# A nanobody against ribonuclease P protein

The target is the protein component of ribonuclease P from Alphaproteobacteria, part of the enzyme that trims precursor tRNAs.

Target sequence: MLQKRADFVAITRGARRVGMPAFTIEWRPQPPGTAHPIRLGLTATKKLGGAVVRNRAKRRLRALARQFLPIFLHPGHDVVLVARAACLTCSFTDLQAQLKQALKKAGLLNNMPSDVSSGG

Starting nanobody: EVQLVESGGGVVQPGGSLRLSCAASGSISSADILAWYRQAPGKQRELVALIKRSGRTESADSVKGRFTISRVNAKDTVYLQMNSLRPEDTALYYCYMARRRGDMELLYWGQGTLVTVSS

The two are predicted to dock like this:
């Protein structure tokens, strides 16, 4: 419990970040040579609104991350998504596209998209 | 904490079947999502099938009707039954778990098990 909060704070402190309309992504590398789970933090500041609004924003970002980080994220980094107002109104397809774009800008996009599917 | 280890991959002819297993070193009963992803050479990783805490399952259209995900919580194991295999199913298959721990999400995946479908 305390350790989980300290990990969350450590990710955000001094972290690199990329902003998107629906969220900001912040990250830090995990220690090399370890097979730790990816730690994902979800935050929404009081500027976004009351508790119901913030919880809805976090739920949308949680659904996004659970489904698409395994596809898009290059392993070895802990991540925080900071909700912004647009995440409440944009489509889930837009959220997906913004996540991919953010990870590309951050240099964290899972590599090797290729147009060659098989070979011989 | 929890490690996921896939097994059951191998070489099989088209039309054949395989059952993949994913053994967790800890409890899977608290998982919000258990899933299988796959990645063919030169392609982006894709979702194959998932099972939610509720027991509800979803599958990619390309495998619907052929692949079935299941879980046995007492064994901390996730399975993927693959029937009517096609050459397009050739890929490295990864087990995945997402669970909530307080305000954090923990995302786990294994090293993968290789499935090759060729005549």
């Amino acid at each position: 419990m305390l350790q989980k909060r300290a990990d969350f704070v450590a990710i955000t402190r001094g972290a690199r970040r990329v902003g998107m309309p629906a969220f900001t992504i912040e990250w830090r590398p995990q220690p090399p040579g370890t097979a730790h789970p990816i730690r994902l933090g979800l935050t929404a500041t009081k500027k976004l609104g009351g508790a119901v609004v913030r919880n809805r924003a976090k739920r949308r970002l949680r659904a996004l991350a659970r489904q698409f980080l395994p596809i898009f994220l290059h392993p070895g980094h802990d991540v925080v998504l900071v909700a912004r107002a647009a995440c409440l109104t944009c489509s889930f397809t837009d959220l997906q596209a913004q996540l991919k774009q953010a990870l590309k800008k951050a240099g964290l996009l899972n590599n090797m998209p290729s147009d060659v599917s098989s070979g011989g | 904490e929890v490690q996921l280890v896939e097994s059951g991959g191998g070489v099989v002819q088209p039309g054949g079947s395989l059952r993949l297993s994913c053994a967790a070193s800890g409890s899977i009963s608290s998982a919000d999502i258990l899933a299988w992803y796959r990645q063919a050479p030169g392609k982006q990783r894709e979702l194959v099938a998932l099972i939610k805490r509720s027991g509800r399952t979803e599958s990619a259209d390309s495998v619907k009707g052929r692949f079935t995900i299941s879980r046995v919580n007492a064994k901390d194991t996730v399975y993927l039954q693959m029937n009517s295999l096609r050459p397009e199913d050739t890929a490295l298959y990864y087990c995945y778990m997402a669970r909530r721990r307080g305000d954090m999400e923990l995302l786990y995946w294994g090293q993968g098990t290789l499935v090759t479908v060729s005549s």

The site combines a strand, Ile38 to Leu42, with a helical surface carrying Lys58, Arg62, Arg66 and Pro70. The nanobody's CDR3 runs along the strand, while its framework meets the target around Pro70. Numbering is sequential along each chain and follows no antibody scheme.

All structures and outcomes here are computed predictions, with none measured experimentally. Each mutant edits the nanobody and is compared with the reference, the best design up to that point.

## The CDR3 strand and the arginine helix

Mutant 1 changes glutamate 105 to asparagine, leucine 106 to tyrosine and leucine 107 to aspartate. Predicted affinity is far lower. In the reference, Glu105 forms salt bridges with target Arg62 and Arg66, Leu106 lies against target Arg39, and Leu107 against target Ile38 and Leu69. The mutant has no reliable pose, plausibly because it removes a complementary charge and puts another on a hydrophobic patch.

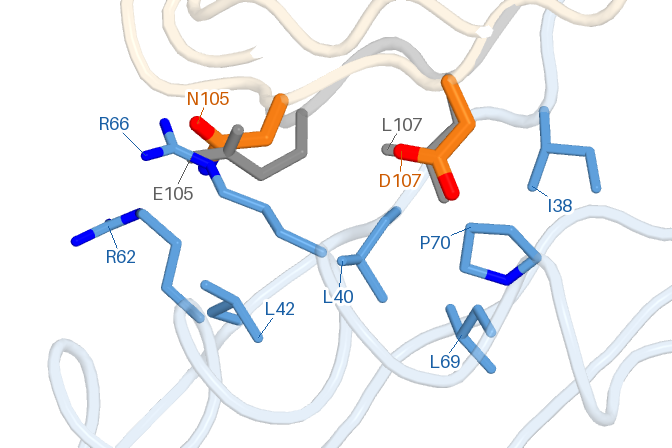
Asn105 and Asp107 overlaid on the reference pose near target Ile38, Arg62 and Arg66, with old side chains gray, new ones orange and target residues blue. The close-ups each come from a single predicted structure, whose polar contacts are dashed; only those that persist from model to model count as bonds in the text.

Mutant 2 combines tyrosine 96 to methionine, alanine 98 to valine and glutamate 105 to valine. The modelled interface deteriorates. Val105 keeps the backbone hydrogen bond to target Leu40 but cannot form the salt bridges. Met96 loses the tyrosine's hydrogen bond to the target Arg66 backbone and only grazes Pro70, while Val98 gives up alanine's contact with Arg66. New contacts from binder Arg100 and Asp103 apparently do not compensate.

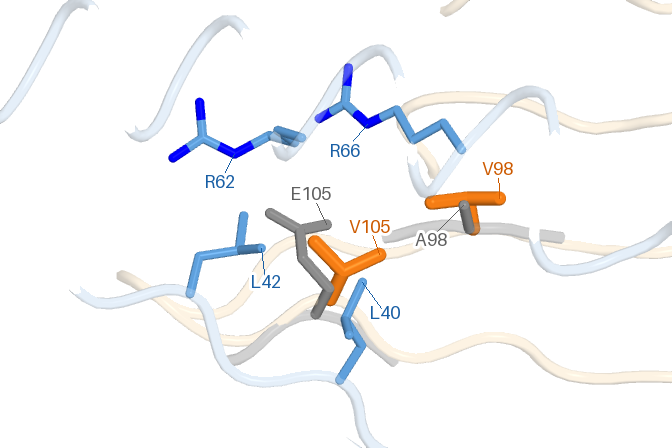
Val105 and Val98 with target Leu40, Arg62 and Arg66.

Mutant 3, with arginine 100 to tyrosine, leucine 106 to isoleucine and leucine 107 to glycine, is predicted to be strongly deleterious. Its placement is uncertain. Glycine has nothing to lay against target Ile38 and Leu69, and its flexibility may loosen the backbone pairing with Ile38.

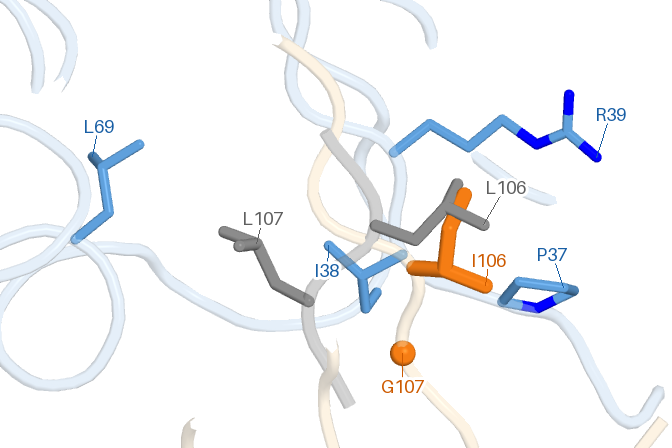
Gly107 and Ile106 with target Ile38, Arg39 and Leu69.

Mutant 4 changes tyrosine 96 to arginine and leucine 106 to phenylalanine. Predicted affinity drops sharply. No dependable pose shows what the new ring does at target Arg39. Arg96 may be repelled, since it brings positive charge to where the tyrosine meets target Arg66 and Pro70.

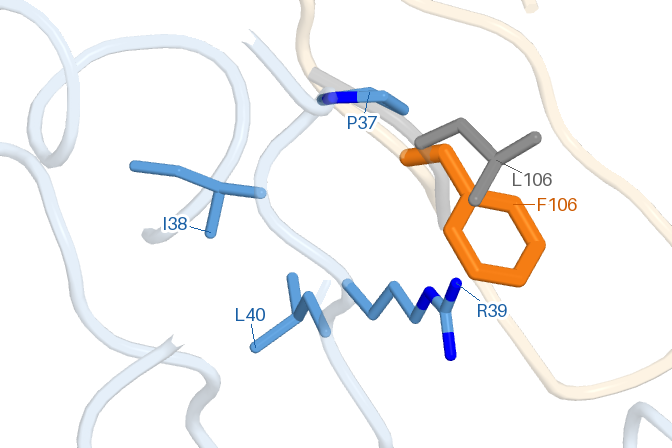
Phe106 overlaid on the reference pose near target Pro37 and Arg39.

In mutant 5, the edits are alanine 98 to arginine, glutamate 105 to isoleucine and tyrosine 108 to serine. The modelled interface deteriorates severely, and the nanobody cannot be placed with confidence. Charge is a likely factor: target Arg66 loses an acidic partner and is offered another arginine in place of a small neutral neighbour. Serine also lacks the ring that rests on target Pro37.

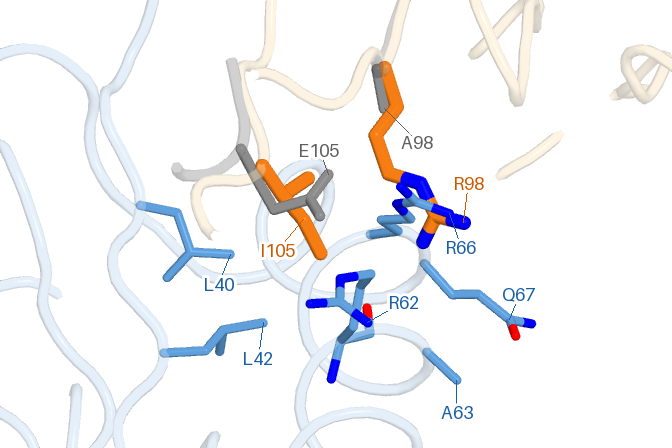
Ile105 and Arg98 overlaid on the reference pose near target Arg62 and Arg66.

## The Pro70 patch and the CDR3 tip

Mutant 6 pairs tyrosine 96 to proline with glycine 102 to arginine. Predicted affinity is lower. Pro96 still meets target Pro70 but loses the hydrogen bond to the Arg66 backbone, and proline may strain the binder's strand. Arg102 merely brushes target Gln3, much as glycine brushes Lys4. Binder Arg100 also comes close to target Arg66, a potentially repulsive pairing.

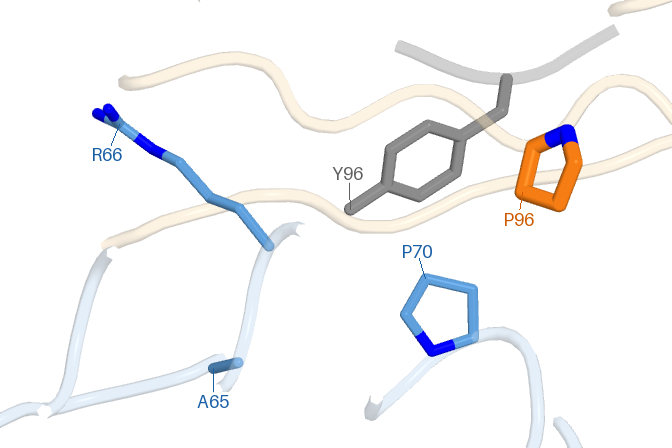
Pro96 with target Ala65, Arg66 and Pro70.

Mutant 7 carries arginine 101 to glutamine, glycine 102 to glutamate and leucine 107 to methionine, a combination predicted to be deleterious. Neither Gln101 nor Glu102 holds a steady contact. Met107 keeps the leucine's contacts and also reaches target Leu40, Ala65 and Arg66, so the contacts do not explain the decline.

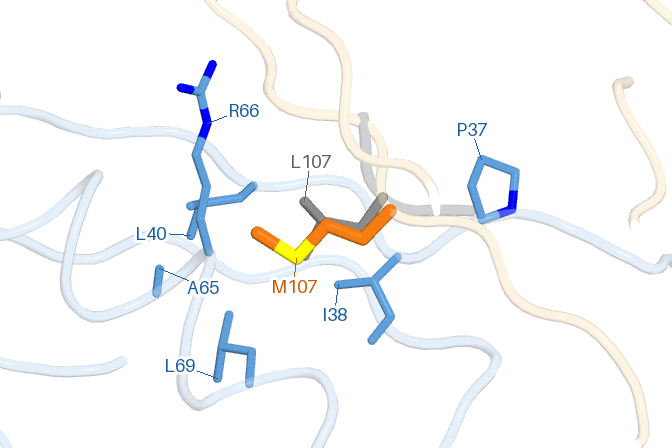
Met107 with target Ile38, Leu40, Ala65, Arg66 and Leu69.

Mutant 8 changes arginine 101 to lysine, leucine 107 to phenylalanine and tyrosine 108 to phenylalanine. The modelled interface deteriorates. Position 101 stays free of steady contacts, Phe108 stays on target Pro37, and Phe107 extends to target Leu40, Ala65 and Arg66. Binder Met104, however, leaves target Phe8. Broader packing at 107 does not guarantee a better design.

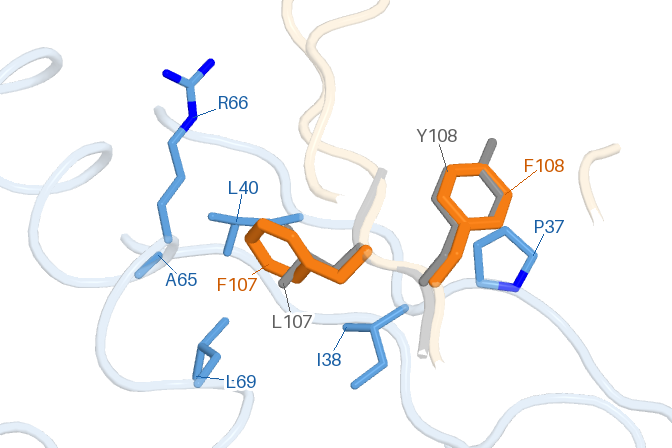
Phe107 and Phe108 with target Pro37, Ile38, Leu40 and Leu69.

Mutant 9, tyrosine 96 to tryptophan with glycine 102 to alanine, is predicted to be neutral. Trp96 covers target Pro70 without bonding to the Arg66 backbone, Ala102 makes no lasting contact, and binder Met104 again leaves target Phe8. An aromatic ring at 96 may matter more than the tyrosine's hydrogen bond.

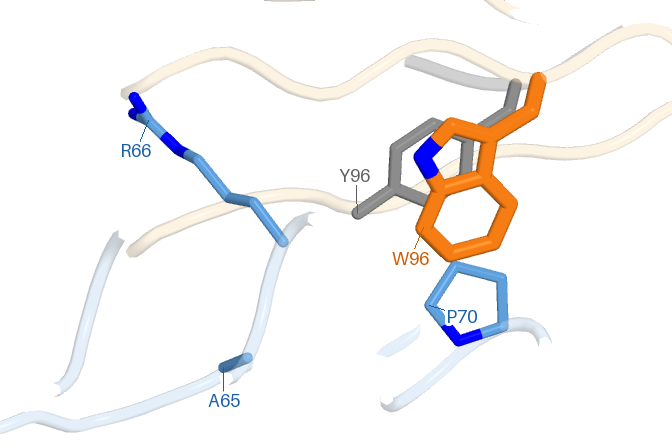
Trp96 with target Ala65, Arg66 and Pro70.

Mutant 10 changes tyrosine 96 to leucine and aspartate 103 to phenylalanine. Predicted affinity is much lower, and the pose shifts. Leu96 touches target Arg66 but no longer Pro70, and binder Asp32 loses its salt bridge to Arg66. Phe103, like the aspartate, hardly reaches the target strand. Losing either the ring at 96 or an acid near this basic surface could be responsible.

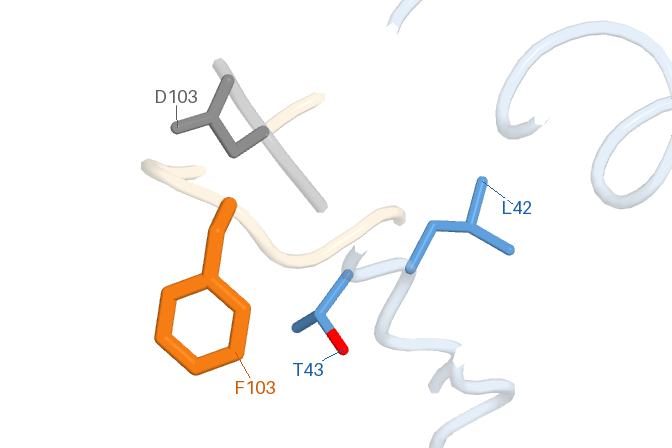
Phe103 with target Leu42 and Thr43.

## Around Arg66 and along the strand edge

Mutant 11 combines aspartate 32 to tryptophan, in CDR1, with leucine 107 to phenylalanine. The modelled interface deteriorates. Trp32 makes no stable contact to replace the salt bridge with target Arg66. Phe107 adds packing on target Leu40 and Ala65, but binder Tyr37 and Tyr96 lose their hydrogen bonds to the target backbone, suggesting a poorer fit along the helix.

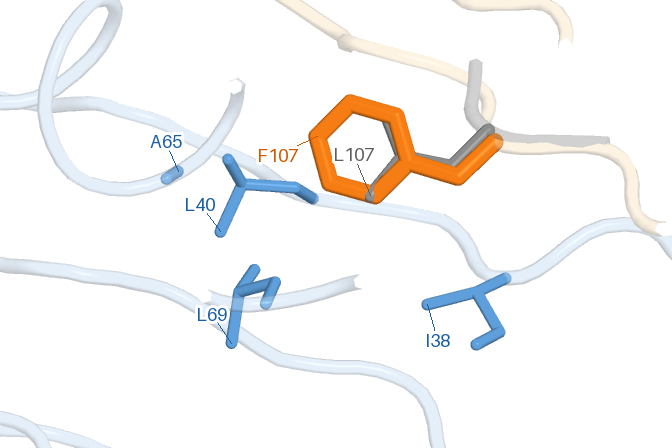
Phe107 with target Ile38, Leu40, Ala65 and Leu69.

Mutant 12 has tyrosine 96 to leucine, aspartate 103 to threonine and methionine 104 to arginine. The set is predicted to be highly deleterious and yields no trustworthy pose. Met104 normally sits against target Phe8, Arg39 and Leu40, a setting likely to disfavor a positive charge. The ring at 96 and the acid at 103 are also gone, so the cause cannot be isolated.

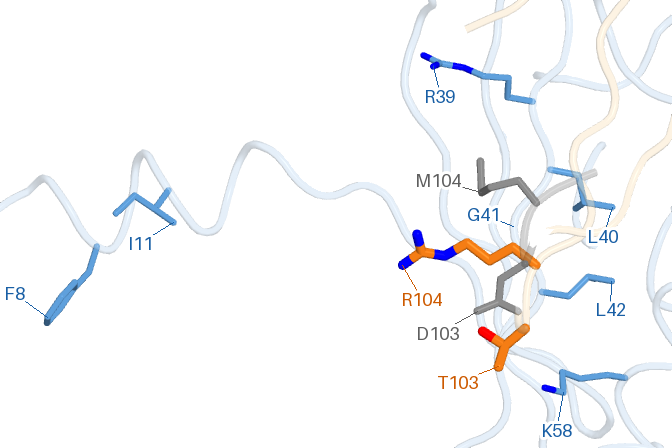
Arg104 and Thr103 with target Phe8, Arg39, Leu40 and Lys58.

Mutant 13 changes arginine 100 to tryptophan, arginine 101 to glutamine and leucine 107 to glycine. Predicted affinity falls steeply, and the binding position is unresolved. Removing the like-charge pairing of binder Arg100 with target Arg62 is not enough here. As in mutant 3, an aromatic at 100 accompanies the loss of leucine's packing at 107, so their effects cannot be separated.

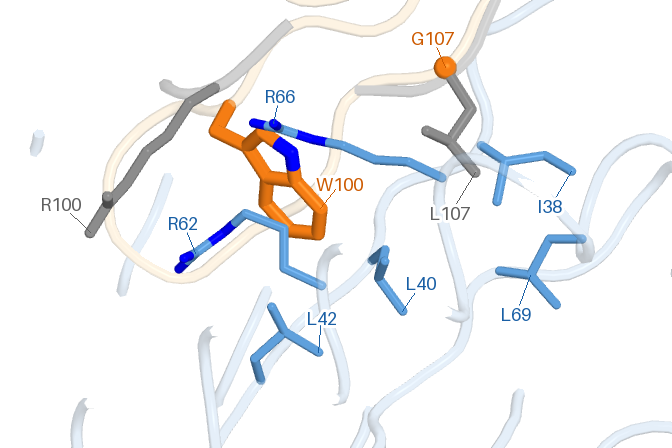
Trp100 and Gly107 overlaid on the reference pose near target Ile38, Arg62 and Leu69.

Mutant 14 changes glutamate 58 to lysine, methionine 104 to isoleucine and glutamate 105 to aspartate. Predicted affinity is higher, and this becomes the reference. Asp105 retains the backbone bond to target Leu40 and the salt bridges to Arg62 and Arg66. Ile104 stays on target Phe8 and Arg39, trading Leu40 for Gln3. Binder position 58, in CDR2, has no steady contact before or after. The shorter side chains may hold the loop more firmly, though the contacts change too little to assign credit.

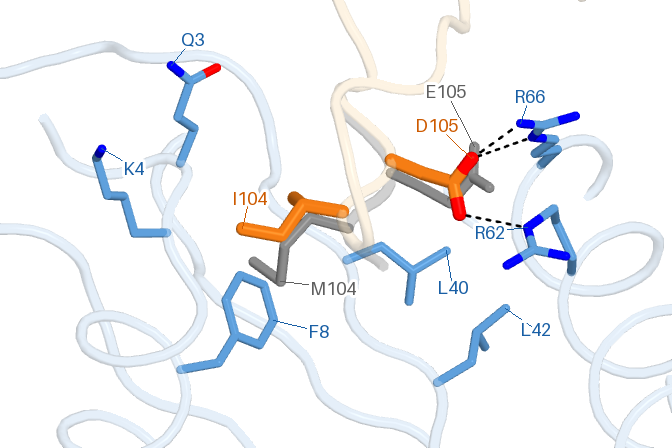
Asp105 and Ile104 with target Gln3, Phe8, Arg62 and Arg66.

Mutant 15 adds alanine 98 to leucine and arginine 100 to asparagine. The modelled interface improves, and both edits are carried into the new reference. Leu98 rests against target Arg66 as alanine does, while neutral Asn100 only skims Arg62 and Arg66. Binder Asp103 gains salt bridges to target Lys58 and Arg62, plausibly because the competing positive charge at 100 is gone. The gain comes even though binder Asp32 loses its salt bridge to Arg66.

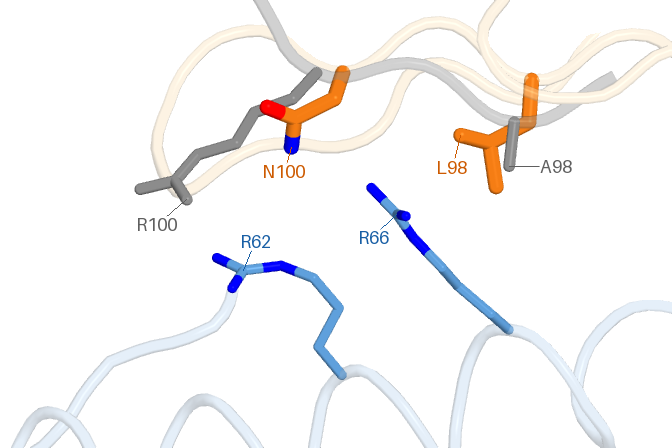
Asn100 and Leu98 with target Arg62 and Arg66.

Mutant 16 changes threonine 57 to isoleucine and leucine 107 to methionine. Predicted affinity is essentially unchanged, so the reference stands. Neither residue at 57 engages the target steadily. Met107 keeps the backbone bond and packing with target Ile38 and adds Leu69, to no evident benefit.

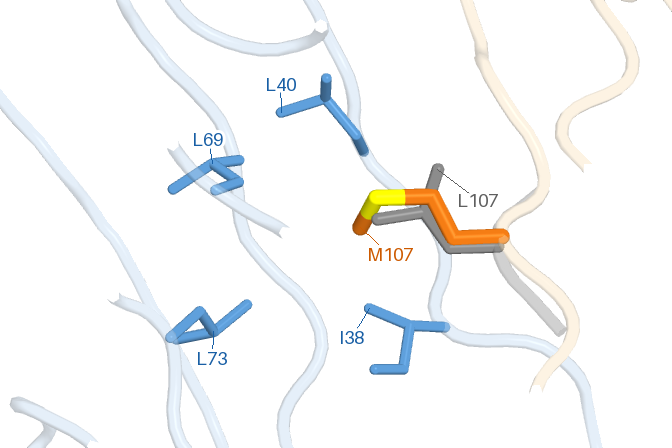
Met107 with target Ile38, Leu40 and Leu69.

## What the target wants

The best design is mutant 15, which carries Lys58, Leu98, Asn100, Ile104 and Asp105. Its interface is modelled with confidence, and its predicted affinity is far higher than that of the starting nanobody.

Final nanobody: EVQLVESGGGVVQPGGSLRLSCAASGSISSADILAWYRQAPGKQRELVALIKRSGRTKSADSVKGRFTISRVNAKDTVYLQMNSLRPEDTALYYCYMLRNRGDIDLLYWGQGTLVTVSS

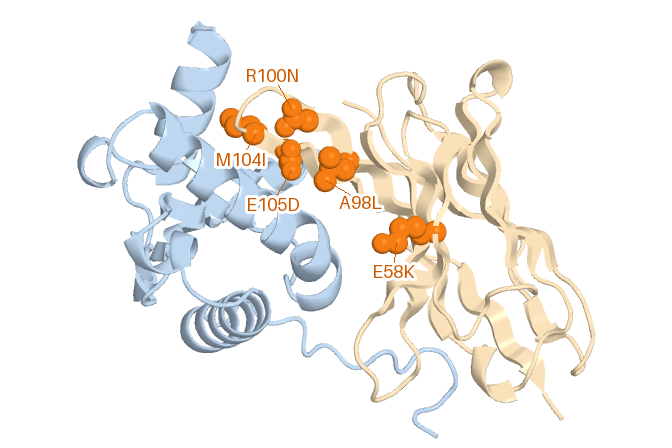
The whole final complex, with the target pale blue, the binder pale orange and side chains that differ from the start as orange spheres.

The predictions favor a CDR3 that pairs with the target strand, with binder positions 103, 105 and 107 making backbone hydrogen bonds to target Leu42, Leu40 and Ile38. They favor acids at 103 and 105, facing target Lys58, Arg62 and Arg66, and a small neutral residue nearby at 100.

Hydrophobic side chains complete the modelled fit: binder Leu98 on target Arg66, Ile104 on Phe8, Leu106 and Tyr108 around Pro37, and Leu107 on Ile38. Methionine appears tolerable at 107, but extra bulk shows no advantage. Target Pro70 suits an aromatic at binder position 96, tyrosine or tryptophan, alongside framework Tyr37 and Trp109.

Because the edits come in groups, individual effects remain inferences. With that caveat, the predictions argue against arginine at 96, 98 or 104, non-aromatic residues at 96, loss of the acid at 103 or 105, and glycine or aspartate at 107.